The target was 7,8-dihydroneopterin aldolase from Wohlfahrtiimonas, or possibly one domain of it: MDTVIIRNLKAEAIIGIYDFERVAKQPVIISLEMAWDNKKPASTEDIADALDYEKVSKSVKALIESSSFQLVETLAETIAEHVLTTYGTQSLYLELKKPNAIDFTDYVGLSMTRTRADYA

The starting binder was a nanobody of 120 residues: QVQLVESGGGLVQPGGSLRLSCAASGFPGDEHAMTWVRQAPGKGPEWIAVIVDEIILIRTDSTKGRFTISRDNAKNTLYLQMTSLKPEDTALYYCAKARYIFGWDSIDYRGPGTQVTVSS

Folding the sequences together gives this model.
Amino acid sequence: MDTVIIRNLKAEAIIGIYDFERVAKQPVIISLEMAWDNKKPASTEDIADALDYEKVSKSVKALIESSSFQLVETLAETIAEHVLTTYGTQSLYLELKKPNAIDFTDYVGLSMTRTRADYA
Amino acid sequence: QVQLVESGGGLVQPGGSLRLSCAASGFPGDEHAMTWVRQAPGKGPEWIAVIVDEIILIRTDSTKGRFTISRDNAKNTLYLQMTSLKPEDTALYYCAKARYIFGWDSIDYRGPGTQVTVSS
Repeated sequence: MDTVIIRNLKAEAIIGIYDFERVAKQPVIISLEMAWDNKKPASTEDIADALDYEKVSKSVKALIESSSFQLVETLAETIAEHVLTTYGTQSLYLELKKPNAIDFTDYVGLSMTRTRADYA
Repeated sequence: QVQLVESGGGLVQPGGSLRLSCAASGFPGDEHAMTWVRQAPGKGPEWIAVIVDEIILIRTDSTKGRFTISRDNAKNTLYLQMTSLKPEDTALYYCAKARYIFGWDSIDYRGPGTQVTVSS
């Protein structure tokens, strides 16, 4: 299945359980691979057939920056649900990274694959 | 000065529908999320749904598919459309503006609420 990729979308969020995390935003980096039939827009040259990755990126950034979840799992599920229920993709892969969470790592985080049916 | 005033509550039979309204004034812009919250007697408050920009998130599983949040920007009014009402939906419903989605500590403004009672 073809995908549309948003790689390393950079945002800042309140995320985590520690007192210092509750009062200051920290970097969060999101990657999405969203299932999409890319042959159709390639053949029609009609922008309406393409997944609008600019709209997706802007809304995902706004969602992250409006959030204050404790767990990265909750933030990731919220992003996945938003994208799957708002845009026409039926399935996505999501990677979430906290680059500043553990100072002896490059990042910690999670990945998930979700379908629209997971949120029905 | 910020004011939120809810209306549209009342007594309704099981299976019925209601539309709640929240008239908002005095807001400085889009930096807050608009939300509906309910509180049943003897229970803690529950997030129903939130809207920020074009993002709509439903929190309470028991209301998914039955409740819809919307906003009319020209009237500066938030709505909650409720269908298939059940006795367990009986609660005080209020709207709020929060700095972060689903962040209880970030609610800066809330209205006095409107009572919804679902009873035979």

The site combined a helical surface of the target with neighbouring loops. With residues numbered sequentially rather than by an antibody scheme, the binder's CDR2 loop laid Ile55 and Leu57 on the helices, while its framework Lys64 formed a salt bridge with target Glu81. From CDR3, Tyr100, Ile101 and Phe102 covered the target stretch from Ser66 to Phe69.

All structures and effects described here came from computer prediction, not measurement. Each variant was made from, and compared with, the current lead, meaning the best design up to that point.

## Variant 1: position 100

This variant had asparagine in place of Tyr100, which had rested against target Ile14, Lys25, Ser66, Ser67 and Ser68. Under this mutation, the predicted interface became far weaker, and the starting design remained the lead. The binder could not be placed reliably, but a small amide probably could not cover the surface that the ring had.

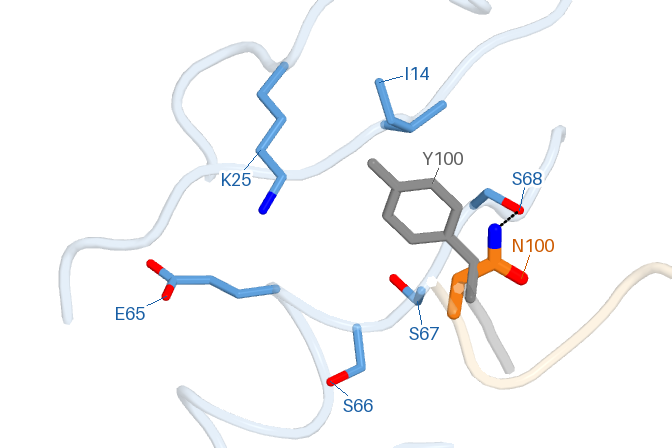
Asparagine (orange) in place of Tyr100 (gray), with target residues in blue, including Ile14, Lys25 and Ser66 to Ser68. Only one of the repeated predictions is pictured each time, with dashes for its possible hydrogen bonds; the text goes by what most predictions agree on, which may be fewer bonds.

## Variant 2: position 101

Histidine went in place of Ile101, which had touched target Leu63 and Ser66 and shared a backbone-to-backbone hydrogen bond with the latter. Set against the current lead, its predicted binding was judged far worse, and it was dropped. No dependable pose emerged, though a polar ring may have suited this spot less than a branched hydrocarbon.

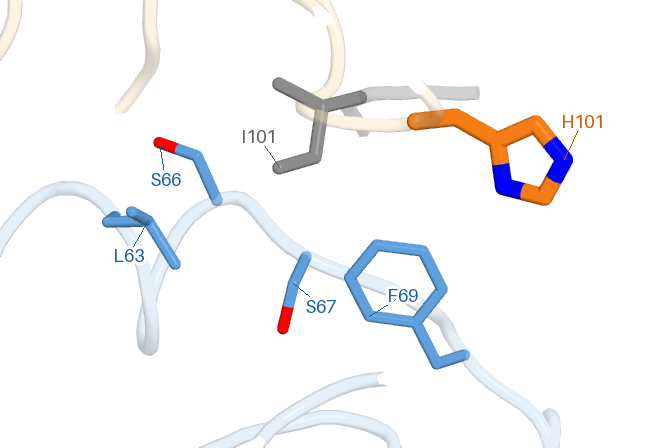
Histidine in place of Ile101, beside target Leu63, Ser66, Ser67 and Phe69.

## Variant 3: positions 57 and 101

Glutamine in place of Leu57, which had touched target Thr78, came with tyrosine in place of Ile101, the neighbour of target Leu63 and Ser66. This binder was predicted to underperform the current lead by a wide margin, so neither mutation was kept. Its placement was uncertain, and the loss of either aliphatic side chain could have been responsible.

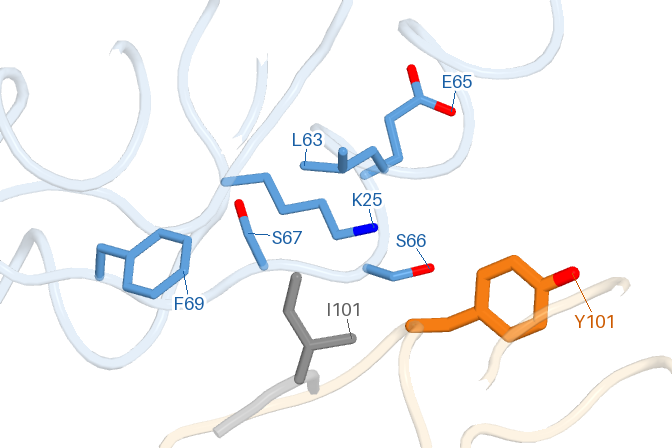
Tyrosine in place of Ile101, laid onto the earlier design's pose near target Leu63, Ser66 and Phe69.

## Variant 4: positions 54 and 57

Histidine went in place of Glu54, which had no steady target contact, and arginine in place of Leu57, which had lain on target Thr78. The pair left the modelled hold far looser and was discarded. Without a trustworthy pose or separate tests, the cause remained open.

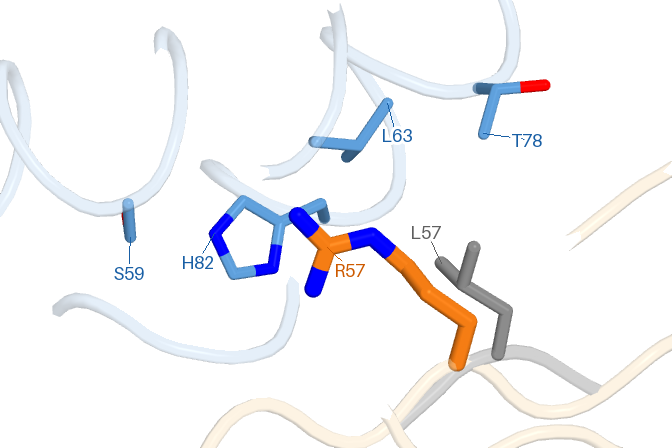
Arginine in place of Leu57, laid onto the earlier design's pose near target Leu63, Thr78 and His82.

## Variant 5: position 53

This variant had tyrosine in place of Asp53, which had only grazed target Ala62. Owing to the mutation, the modelled complex strengthened, and the variant became the current lead. The ring settled on target Ala62, binder Val52 met target Ser66, and binder Lys64 gained a hydrogen bond to the backbone of target Tyr119. An uncharged side chain plausibly suited alanine's methyl group better than a carboxylate did.

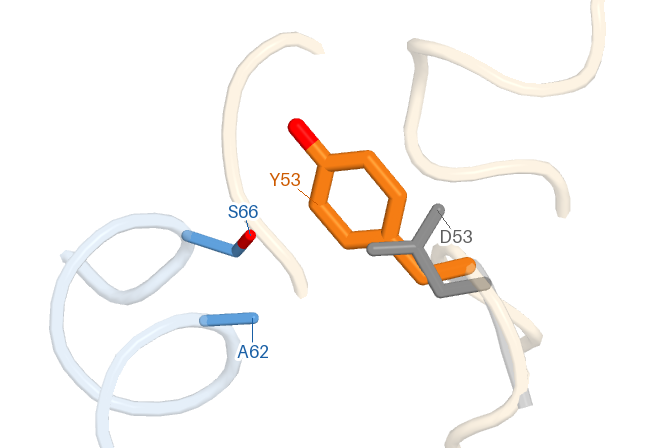
Tyrosine in place of Asp53, with target Ala62 and Ser66.

## Variant 6: position 100

Leucine went in place of Tyr100, which in the new lead lay against target Ile14 and Ser66 to Ser68. Predicted affinity decreased sharply, so tyrosine stayed. The new contacts could not be assigned, but the result suggested that hydrophobicity alone was not enough here.

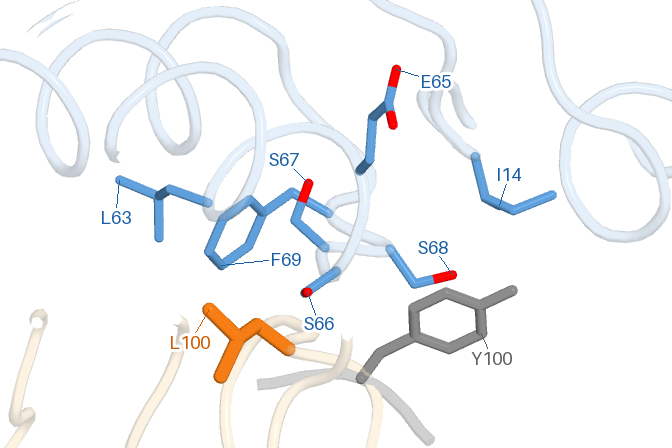
Leucine in place of Tyr100, near target Ile14 and Ser66 to Phe69.

## Variant 7: position 100

Glutamine in place of Tyr100 altered the same contact with target Ile14 and the three serines. The computed interface became much weaker, and the lead stood. No pose was convincing; although longer than asparagine, glutamine presumably still lacked the broad face of a ring.

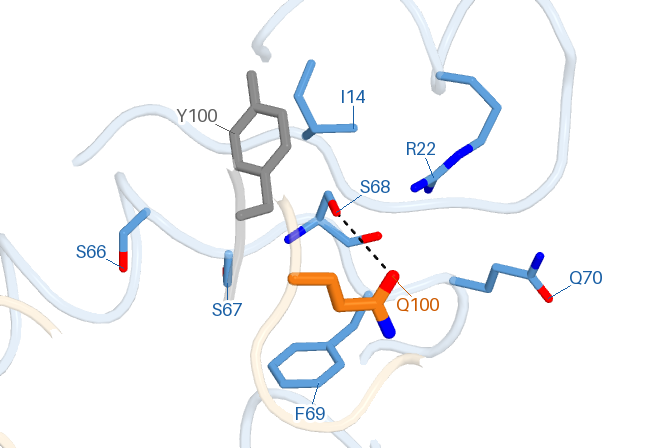
Glutamine in place of Tyr100, near target Ile14, Arg22 and Ser66 to Gln70.

## Variant 8: position 100

Tryptophan in place of Tyr100 exchanged the ring that had touched target Ile14 and the serines for a larger one. Its predicted binding was judged far worse than the current lead's, and it was set aside. The binder found no reliable position, perhaps because the indole was too bulky or lacked tyrosine's hydroxyl.

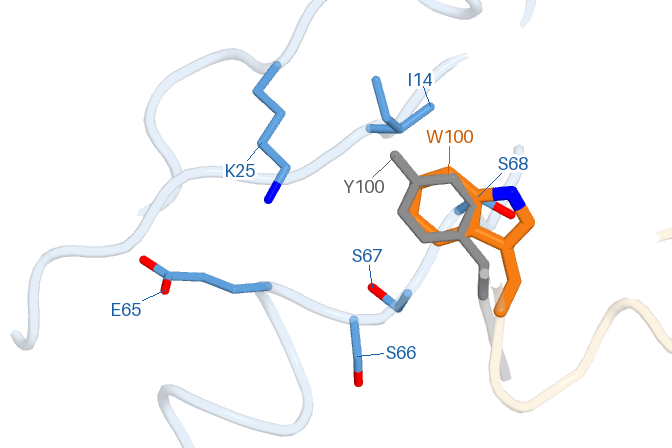
Tryptophan in place of Tyr100, near target Ile14, Lys25 and Ser66 to Ser68.

## Variant 9: position 103

Aspartate went in place of Gly103, a CDR3 residue with no lasting target contact. This binder was predicted to outbind the current lead by a wide margin, and replaced it. Asp103 formed a hydrogen bond with target Ser68, while binder Arg59 gained a hydrogen bond to target Thr78 and a salt bridge to target Glu81. A polar anchor on the loop may have steadied the whole binder, helping CDR2 engage the helices.

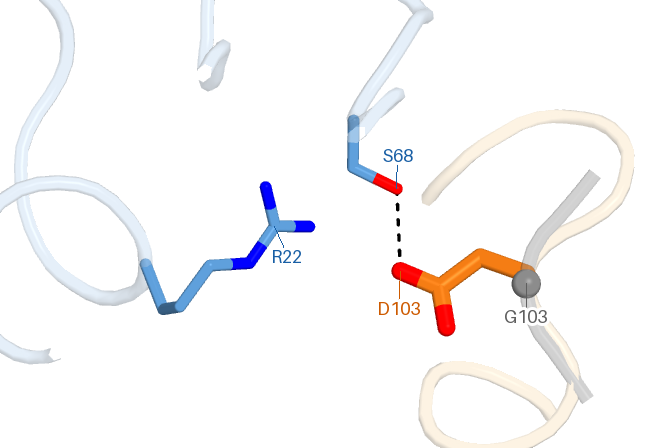
Aspartate in place of Gly103, with target Arg22 and Ser68.

## Variant 10: position 55

This variant had serine in place of Ile55, which had nestled among target Ser59, Ala62, Leu63 and His82. The mutation left the predicted hold looser and was not kept. The new serine hydrogen-bonded to the backbone of target Ser59, and binder Tyr53 reached target Lys58 and Ser59. These gains apparently did not repay the lost hydrophobic packing.

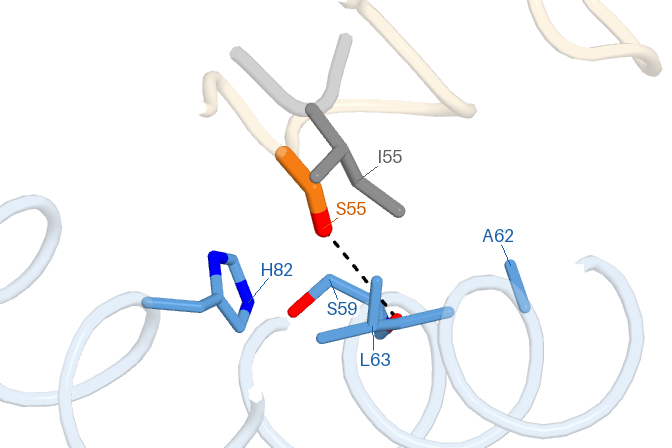
Serine in place of Ile55, among target Ser59, Ala62, Leu63 and His82.

## Variant 11: position 53

Proline went in place of Tyr53, which had leaned on target Ala62. As a result the modelled complex weakened greatly, and tyrosine was retained. Proline made no steady contact, binder Val52 left target Ser66, and binder Arg59 lost its bonds to target Thr78 and Glu81. Such widespread losses suggested that proline's constrained backbone had distorted CDR2.

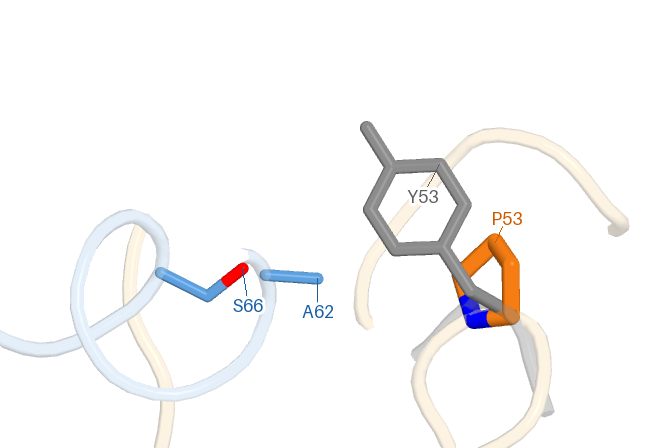
Proline in place of Tyr53, with target Ala62 and Ser66.

## Variant 12: positions 53 and 57

Phenylalanine in place of Tyr53, which had touched target Ala62, came with arginine in place of Leu57, which had touched target Thr78 and His82. Predicted affinity decreased, leaving the lead unchanged. Phenylalanine kept the alanine contact, but Arg57 found no steady partner, and binder Arg59 let go of target Thr78 and Glu81. The new arginine seemed the likelier cause, although neither mutation was tested alone.

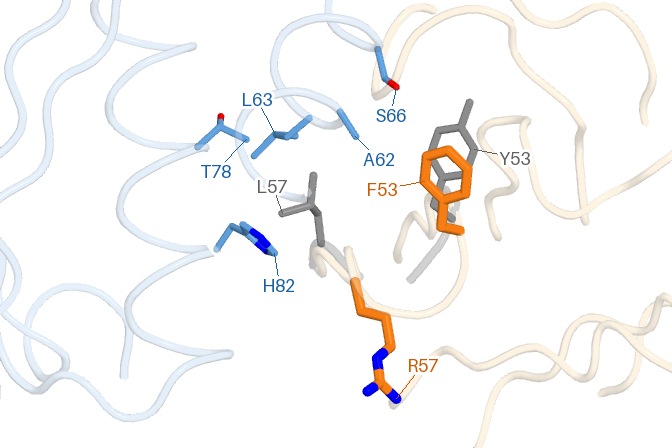
Phenylalanine in place of Tyr53 and arginine in place of Leu57, near target Ala62, Thr78 and His82.

## Variant 13: position 53

Leucine went in place of Tyr53, the partner of target Ala62. The predicted interface became neither clearly stronger nor weaker, and the lead kept tyrosine. Leucine only brushed the alanine, so tyrosine's earlier advantage may have owed more to removing aspartate than to adding a ring.

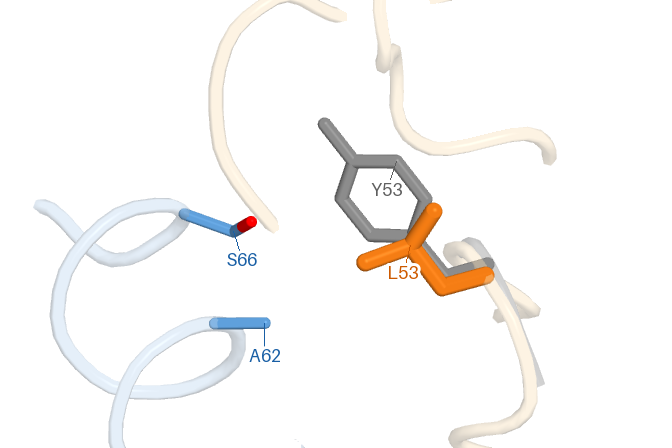
Leucine in place of Tyr53, with target Ala62 and Ser66.

## Variant 14: position 52

This variant had serine in place of Val52, which had pressed against target Ser66. Its computed binding was judged worse, and valine stayed. Ser52 scarcely reached the target serine, and binder Ile55 lost target Ser59, although binder Leu57 gained target Glu81. Valine's bulk had probably helped seat CDR2.

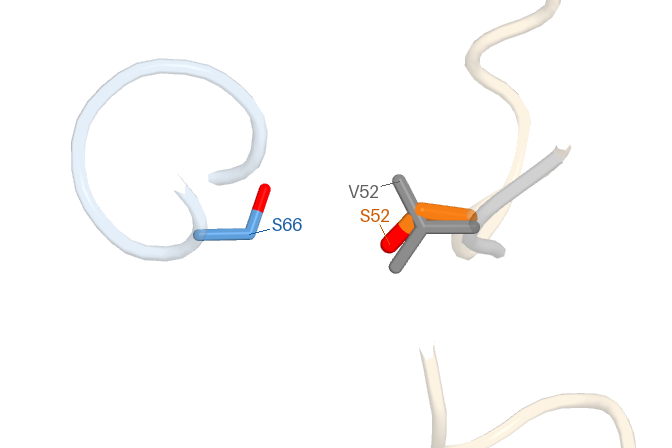
Serine in place of Val52, beside target Ser66.

## Variant 15: position 100

Leucine again went in place of Tyr100, this time in the lead carrying Asp103, where the ring still touched target Ile14 and Ser66 to Ser68. The binder was predicted to fall far short of the current lead and was dropped. Leucine reached only target Ser66, binder Val52 lost that same residue, and binder Arg59 lost its salt bridge to target Glu81. The smaller side chain apparently could not span the patch.

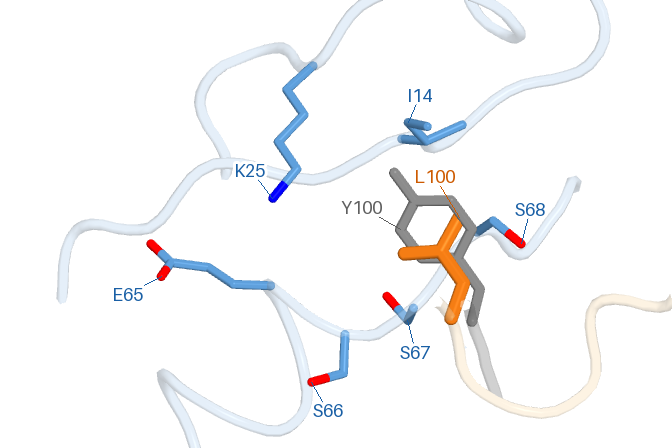
Leucine in place of Tyr100, near target Ile14, Lys25 and Glu65 to Ser68.

## Variant 16: positions 29 and 55

Valine went in place of both Gly29, a CDR1 residue without steady target contact, and Ile55, which had touched target Ser59, Ala62, Leu63 and His82. The pair left the predicted hold tighter, and both were carried forward. Val29 made no steady contact either, and Val55 kept all of isoleucine's partners except Ala62. Binder Leu57 gained target Glu81, while binder Arg59 lost its hydrogen bond to target Thr78. These contacts did not clearly explain the gain, and neither mutation could be credited alone.

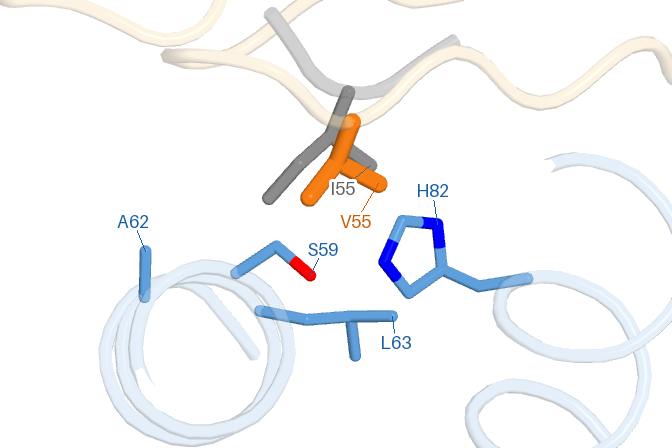
Valine in place of Ile55, among target Ser59, Ala62, Leu63 and His82.

## What the predictions favored

The best design overall was variant 16: QVQLVESGGGLVQPGGSLRLSCAASGFPVDEHAMTWVRQAPGKGPEWIAVIVYEVILIRTDSTKGRFTISRDNAKNTLYLQMTSLKPEDTALYYCAKARYIFDWDSIDYRGPGTQVTVSS

It differed from the start by Val29, Tyr53, Val55 and Asp103, and was predicted to bind far better, with a confidently modelled interface.

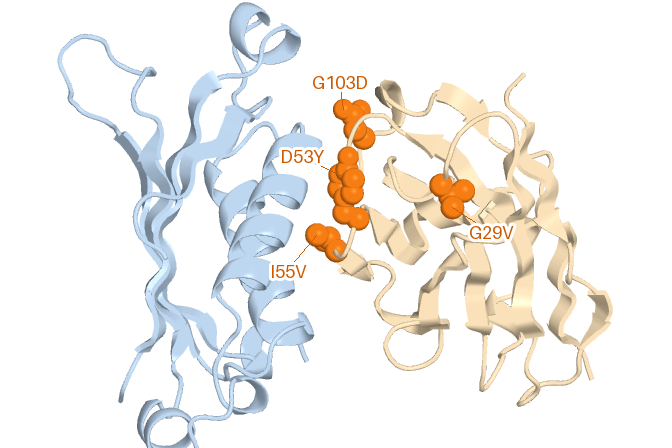
The final complex, with the target pale blue, the binder pale orange and side chains that differ from the start as orange spheres.

Along target Ser66 to Phe69, the predictions favored tyrosine at binder position 100, isoleucine at 101 with its backbone hydrogen bond, and aspartate at 103 to pair with target Ser68. Binder Phe102 lay on target Phe69 but was never varied.

On the helices, they favored a hydrophobic CDR2 face: valine at 52, tyrosine or leucine at 53, and isoleucine or valine at 55. Leucine remained the safest choice at 57, although it was replaced only alongside other mutations. Polar links completed the interface, from binder Arg59 to target Glu81 and from binder Lys64 to the backbone of target Tyr119.

The predictions argued against replacing Tyr100, even with tryptophan, and against histidine at 101, serine at 52 or 55, aspartate or proline at 53 and, more tentatively, arginine or glutamine at 57.